# Reading a minibinder's interface with a DNA methylase

The surface our binder covers is a patch of helices and loops, rich in arginine, on a DNA methylase from Gammaproteobacteria. The binder, a 94-residue minibinder, meets it with its second and third helices and the loop between them.

Target: MTEKRITAKQLGLATGLAGADEKALFKWLLASFLFGKPIQQAVAERAYRILVEQHGLDTPARLARCSQLELVRLLGHARYVRYDISTADRLLKLSRKLLAEYDGRITAIQRQSIDQHDFAQRLLAFEGIGPKTLEIFMREAQVGLYGGA

Starting binder: MSKMEKFITQAFEAFEGKVMTVDDSADANLLIVLFMKKYYPKYFDEDLPPDNEDLQAFYNFYSELMDILEEMVEQGKTFDEIKEEMLKIVREAQ

A model of the two together, with the target as the first chain:
Amino acid sequence: MTEKRITAKQLGLATGLAGADEKALFKWLLASFLFGKPIQQAVAERAYRILVEQHGLDTPARLARCSQLELVRLLGHARYVRYDISTADRLLKLSRKLLAEYDGRITAIQRQSIDQHDFAQRLLAFEGIGPKTLEIFMREAQVGLYGGA
Amino acid sequence: MSKMEKFITQAFEAFEGKVMTVDDSADANLLIVLFMKKYYPKYFDEDLPPDNEDLQAFYNFYSELMDILEEMVEQGKTFDEIKEEMLKIVREAQ
């Protein structure tokens, strides 16, 4: 059985990503991070909906104010428990780095980047963002950021 | 009595007769995960291949326990009632 890809449409982000909307970009980065681990898709989707839709953790500032324990508890509600401690730590670090270095905006990463390759390298510099997360993210975010080029 | 049976019994017994709230169930989940990490650390090793049969069975078992928590909290059940149903799942897994 082949794994079905998570799409921006399934999460209600397609329109926002097409326009490079900052909220949609951050939410899609969170989703890409959660789906980038080898975990059941239903578990990763539940984690996204609990964090973003139920608890409003849809900006770097909101997520960075959580404690690790709070994030571990929320990931536990999703049954996202194999990677809960490392994911909570990396989500906090990701949010804090985005705030500190890019004014909390993914579009600021783009503006500081020479091109799409440089943008990808800057994303890979975030702890826990590996090739799989980057692949998922760019699949849906590329069009709004770079116009399909 | 297995370590898991003993743990669940002891963790829930302090709240005998209390209706478990959603917040209580989140705490129970956290405690169960901490127990599993202590006594079954192999299944939290990020390098273990995800298609490992024992890993799949372990997380299926965990999911069954969490199904009990979710369903019975929604029904307004007490710690005692939930404990007894969780113990049935634990005993069947042995």

Every structure and binding effect here is a model's prediction, and none is an experimental finding. We compare each design with the baseline, the best design so far, beginning with the starting binder.

## 1. E46→Y

Does E46→Y improve binding, or is it a liability? It is predicted to be a severe liability.

In the binder's loop, E46 forms a salt bridge with target K37, rests against target Y83 and hydrogen-bonds to target S86. With tyrosine, the binder has no reliable modelled placement. Lost charge, added bulk or both could be responsible.

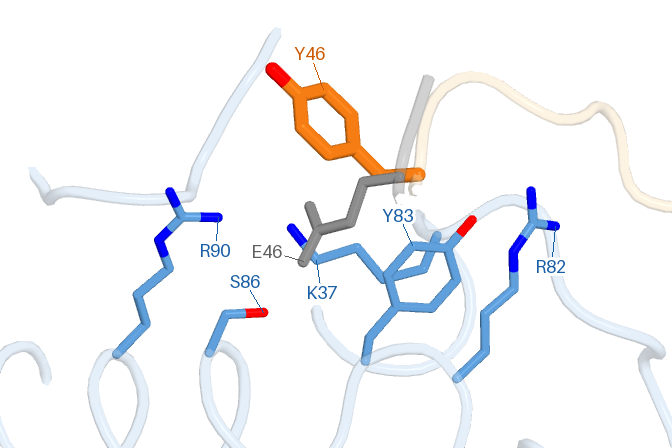
E46→Y, with the old side chain in gray, the new one in orange, and target K37, R82, Y83, S86 and R90 in blue. Dashes in these pictures mark polar contacts in a single prediction; the description keeps to bonds found in a majority of the models.

## 2. Y62→L

Up, down or flat: where does Y62→L send predicted binding? Down.

Y62, on the binder's third helix, lies against target R79 and V81, whereas leucine only grazes V81. Binder M66 gains a backbone hydrogen bond to R79, but binder N29, S63 and E70 lose polar links to target G76, R79 and R46, respectively. The broad ring may help seat the surrounding interface.

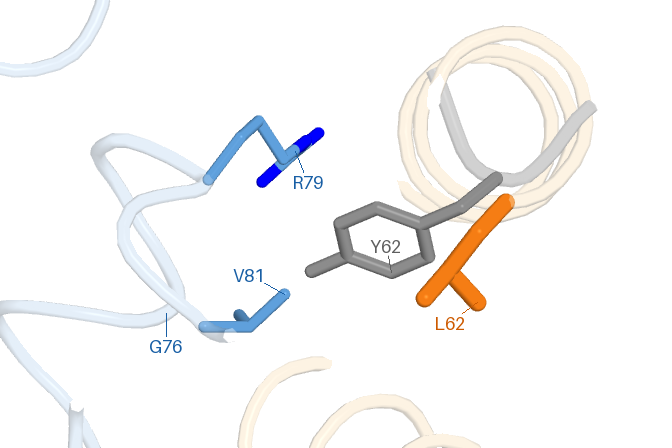
Y62→L beside target G76, R79 and V81.

## 3. L48→F

How does the L48→F design bind compared with the baseline? Far more weakly, the model predicts.

Binder L48, in the loop, hydrogen-bonds to target R82 through its backbone. Phenylalanine has the same backbone atoms, yet no convincing complex emerges. Perhaps its ring disturbs the loop shape that presents them.

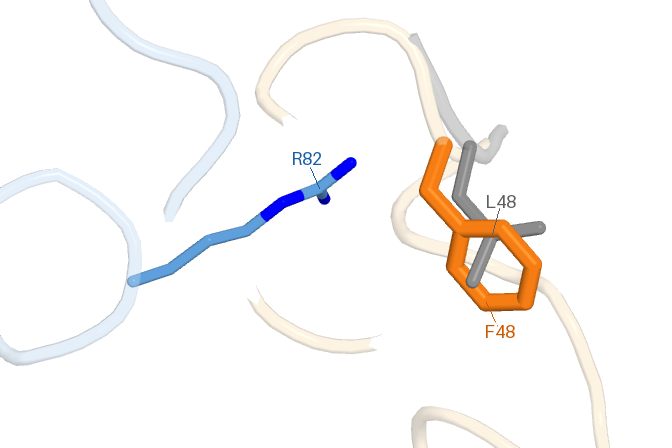
L48→F beside target R82.

## 4. F44→L

Consider F44→L. Does it raise, lower or preserve binding? It lowers predicted binding sharply.

F44, also in the binder's loop, nestles against target V81 and R82. Leucine is still hydrophobic, but leaves the binding arrangement uncertain. A flat aromatic face probably suits a valine and an arginine better than a smaller, branched chain does.

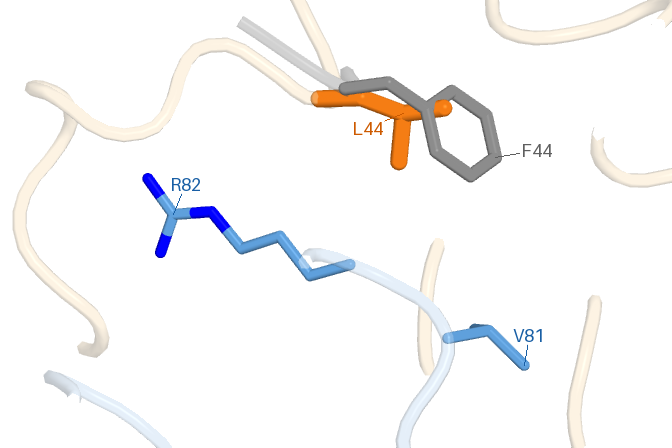
F44→L beside target V81 and R82.

## 5. F44→G

Would you expect F44→G to improve binding or spoil it? In the prediction, it spoils it badly.

Glycine removes the side chain that covers target V81 and R82, and it may also loosen the loop. The model cannot place this binder with confidence, so we cannot separate those effects.

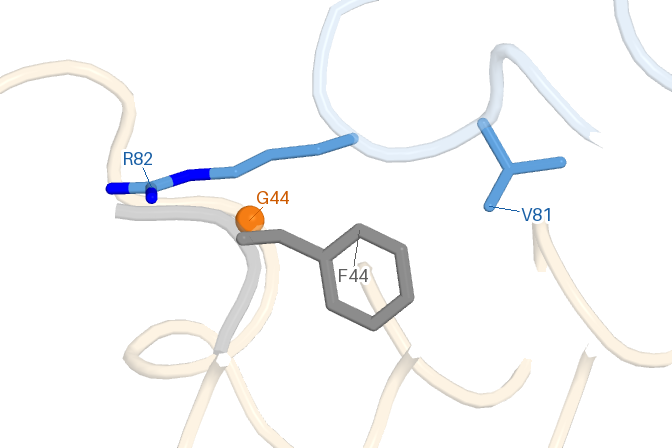
F44→G with target V81 and R82.

## 6. Y62→T

Is binding enhanced by Y62→T? No, predicted binding is greatly diminished.

No dependable complex is available to inspect. Threonine is probably too short to replace the ring against target R79 and V81, and its branching near the backbone suits helices poorly. Either could explain why it fares worse than leucine.

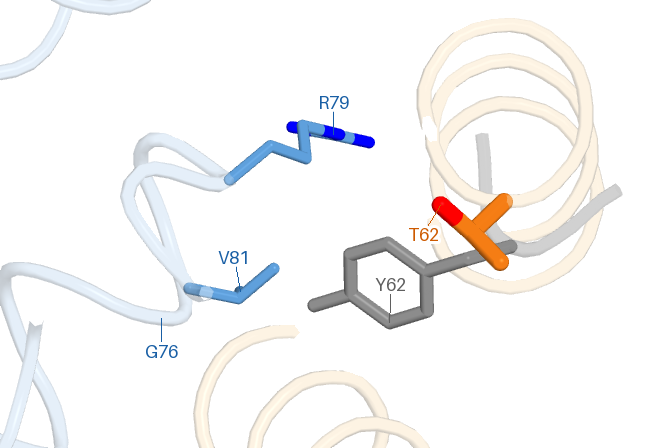
Y62→T with target G76, R79 and V81.

## 7. F44→Y

Is F44→Y an improvement or a liability? A large liability for predicted binding.

Tyrosine keeps the ring that meets target V81 and R82 and adds only a hydroxyl, yet the binder's position becomes uncertain. Together with leucine and glycine, this suggests a site sensitive to both shape and polarity.

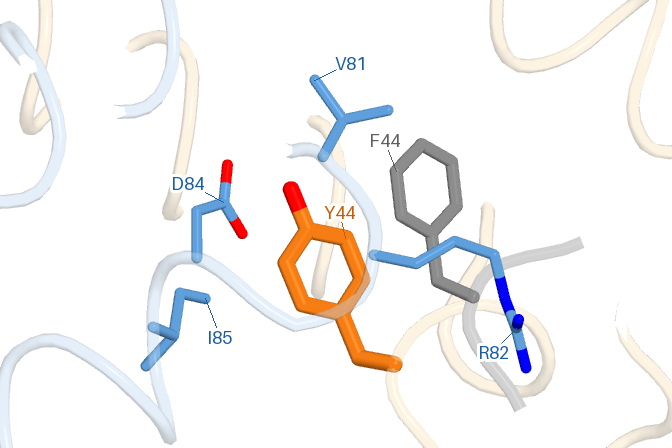
F44→Y among target V81, R82, D84 and I85.

## 8. D67→Y

Does binding go up, go down or stay flat with D67→Y? Far down, by the model's estimate.

D67, on the binder's third helix, forms a salt bridge with target R79. Tyrosine yields no trustworthy arrangement, plausibly because a bulky, neutral ring cannot replace that charge pairing. Our baseline is still the starting binder.

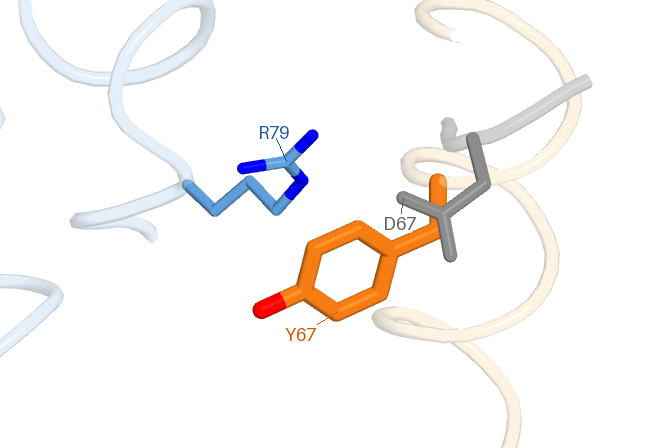
D67→Y beside target R79.

## 9. F7→I

How does F7→I compare with the baseline? It is predicted to bind far more tightly.

Position 7 lies in the binder's first helix, where neither residue makes lasting contact with the target, so direct contacts do not explain the gain. Isoleucine might improve the binder's internal packing. F7→I is carried forward into the new baseline.

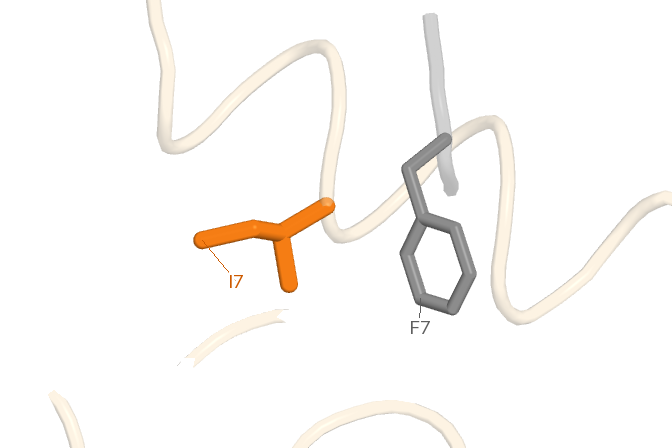
F7→I, with the old binder overlaid on the new pose and no target residue near enough to draw.

## 10. Y59→M

Now take Y59→M. Is binding raised, lowered or preserved? Roughly preserved, in the prediction.

Y59, on the binder's third helix, touches target V81 and R82. Methionine keeps only the R82 contact, while binder Y43 gains a backbone hydrogen bond to that arginine. A flexible, nonpolar chain seems adequate here, but brings no clear advantage, so the baseline keeps Y59.

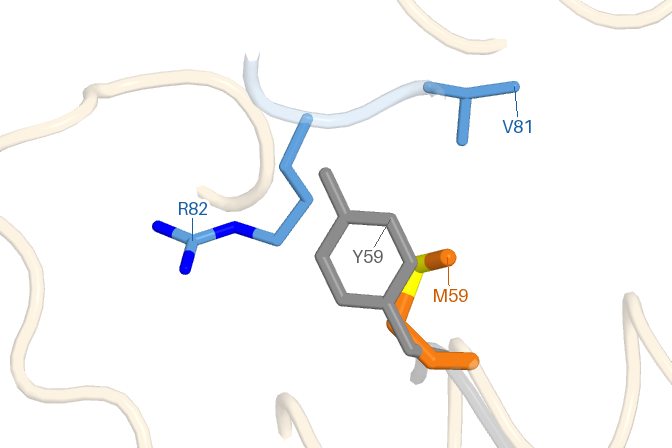
Y59→M beside target V81 and R82.

## 11. F44→Y with I7 in place

Can you tell me whether F44→Y improves or spoils binding on this baseline? It again spoils predicted binding severely.

This time we can inspect the contacts. Y44 leans on target R82 but no longer on V81. Binder K37 gains packing against target I85, while binder A26 leaves target R73 and binder S63 loses its backbone hydrogen bond to target R79. The hydroxyl may displace the ring and shift the interface. We keep F44.

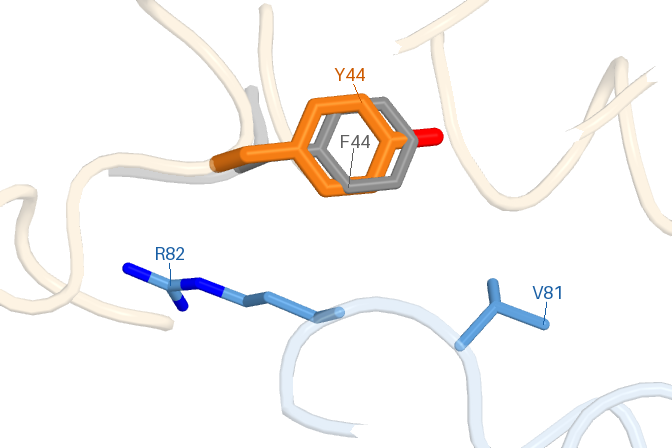
F44→Y with target V81 and R82.

## 12. V22→H

Does V22→H enhance binding? No, predicted binding is essentially unaltered.

Neither valine nor histidine at this position in the binder's second helix engages the target consistently, which may explain the tolerance. The baseline retains V22.

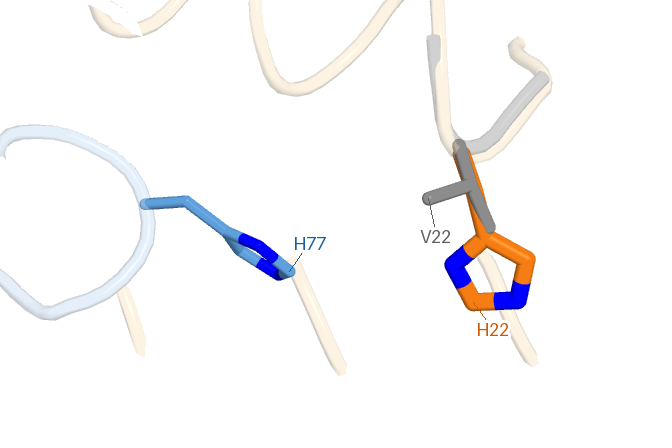
V22→H with target H77.

## 13. A26→K

Does A26→K help binding, or is it a liability? It improves predicted binding.

In the baseline, A26 on the binder's second helix sits against target R73. Lysine lies against target H77 instead. Elsewhere, binder D23 loses a backbone hydrogen bond to target R73, binder E46 its salt bridge to target K37, and binder Y59 its packing with target V81.

Lysine's long chain may fit well along the histidine ring, though with these losses the contacts explain the gain only partly. A26→K joins F7→I in the baseline.

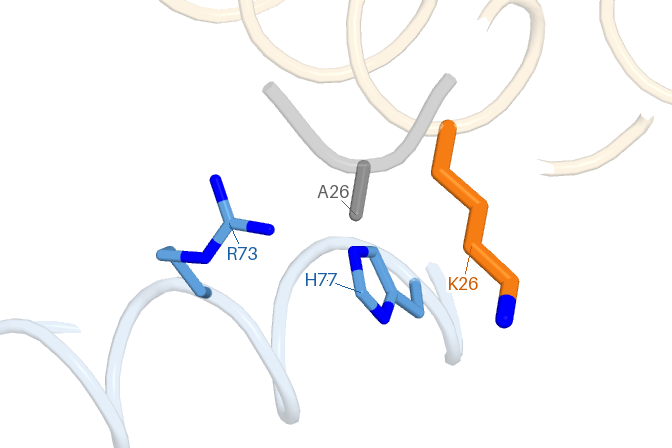
A26→K beside target R73 and H77.

## 14. L30→A

Up, down or flat for L30→A? Predicted binding goes down.

L30, on the binder's second helix, spans target R73, G76 and H77, while alanine holds none of them steadily. The salt bridge from binder E46 to target K37 returns, but apparently cannot offset the missing nonpolar packing. L30 stays.

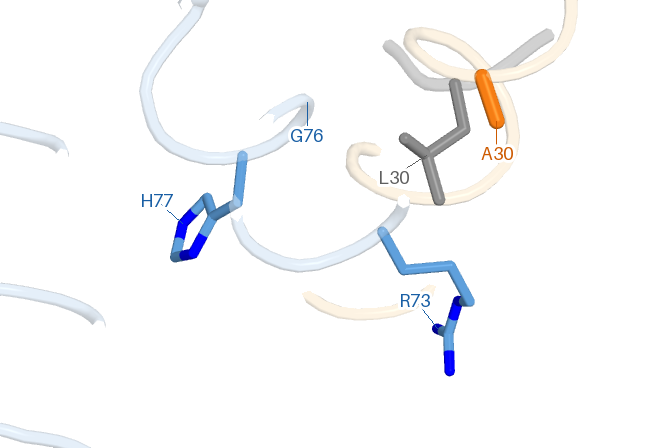
L30→A beside target R73, G76 and H77.

## 15. Y43→I

How does Y43→I bind relative to the baseline? It is modelled as far weaker.

Y43, in the binder's loop, merely brushes target R82, and isoleucine makes no persistent contact. The wider interface rearranges: binder D23 and K26 gain contacts with target R73, and binder L30 trades R73 for target L69. Binder Y59 loses its packing with R82, and binder N60 its hydrogen bond to target Q40. Tyrosine may therefore matter mainly by bracing the loop, and we retain it.

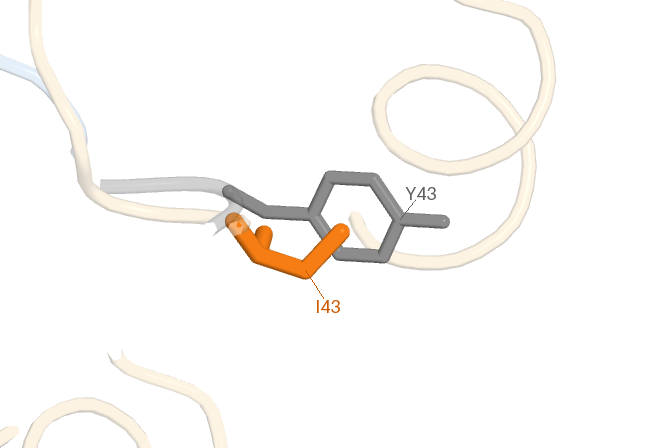
Y43→I, with no target residue close enough to draw.

## What this target wants from a binder

The best design is F7→I/A26→K. It ranks far above the start, and its interface is predicted with confidence.

Final binder: MSKMEKIITQAFEAFEGKVMTVDDSKDANLLIVLFMKKYYPKYFDEDLPPDNEDLQAFYNFYSELMDILEEMVEQGKTFDEIKEEMLKIVREAQ

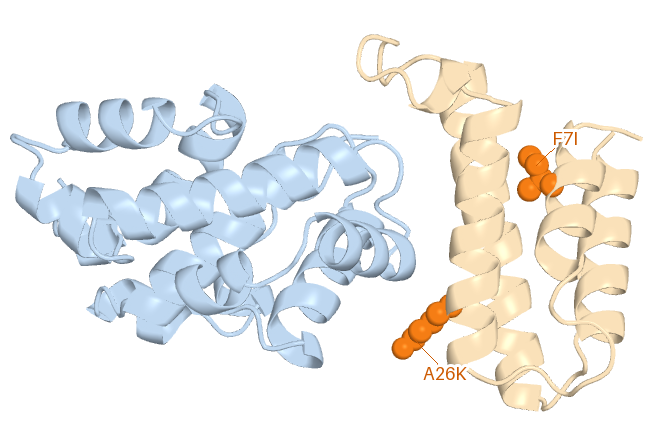
The final complex, with the target in pale blue, the binder in pale orange and the F7→I/A26→K side chains as orange spheres.

The predictions favor a binder that surrounds the target loop bearing R79, V81 and R82. They prefer phenylalanine at binder position 44 and tyrosine at 62, while 59 accepts tyrosine or methionine. Against the target helix bearing R73 and H77, they favor leucine at 30 and lysine at 26. Away from the interface, isoleucine is preferred to phenylalanine at 7.

Acidic binder residues complement this basic surface. D67 and E70 pair with target R79, and D27 with target R73, while E46 hydrogen-bonds to target S86. Of these, only D67 and E46 are tested, and only against tyrosine, which fares much worse.

The predictions also argue against shrinking the side chains at binder positions 30, 44 or 62, or adding a hydroxyl at 44. They favor keeping Y43 and L48 too, whose modest target contacts may understate their part in shaping the binder's loop.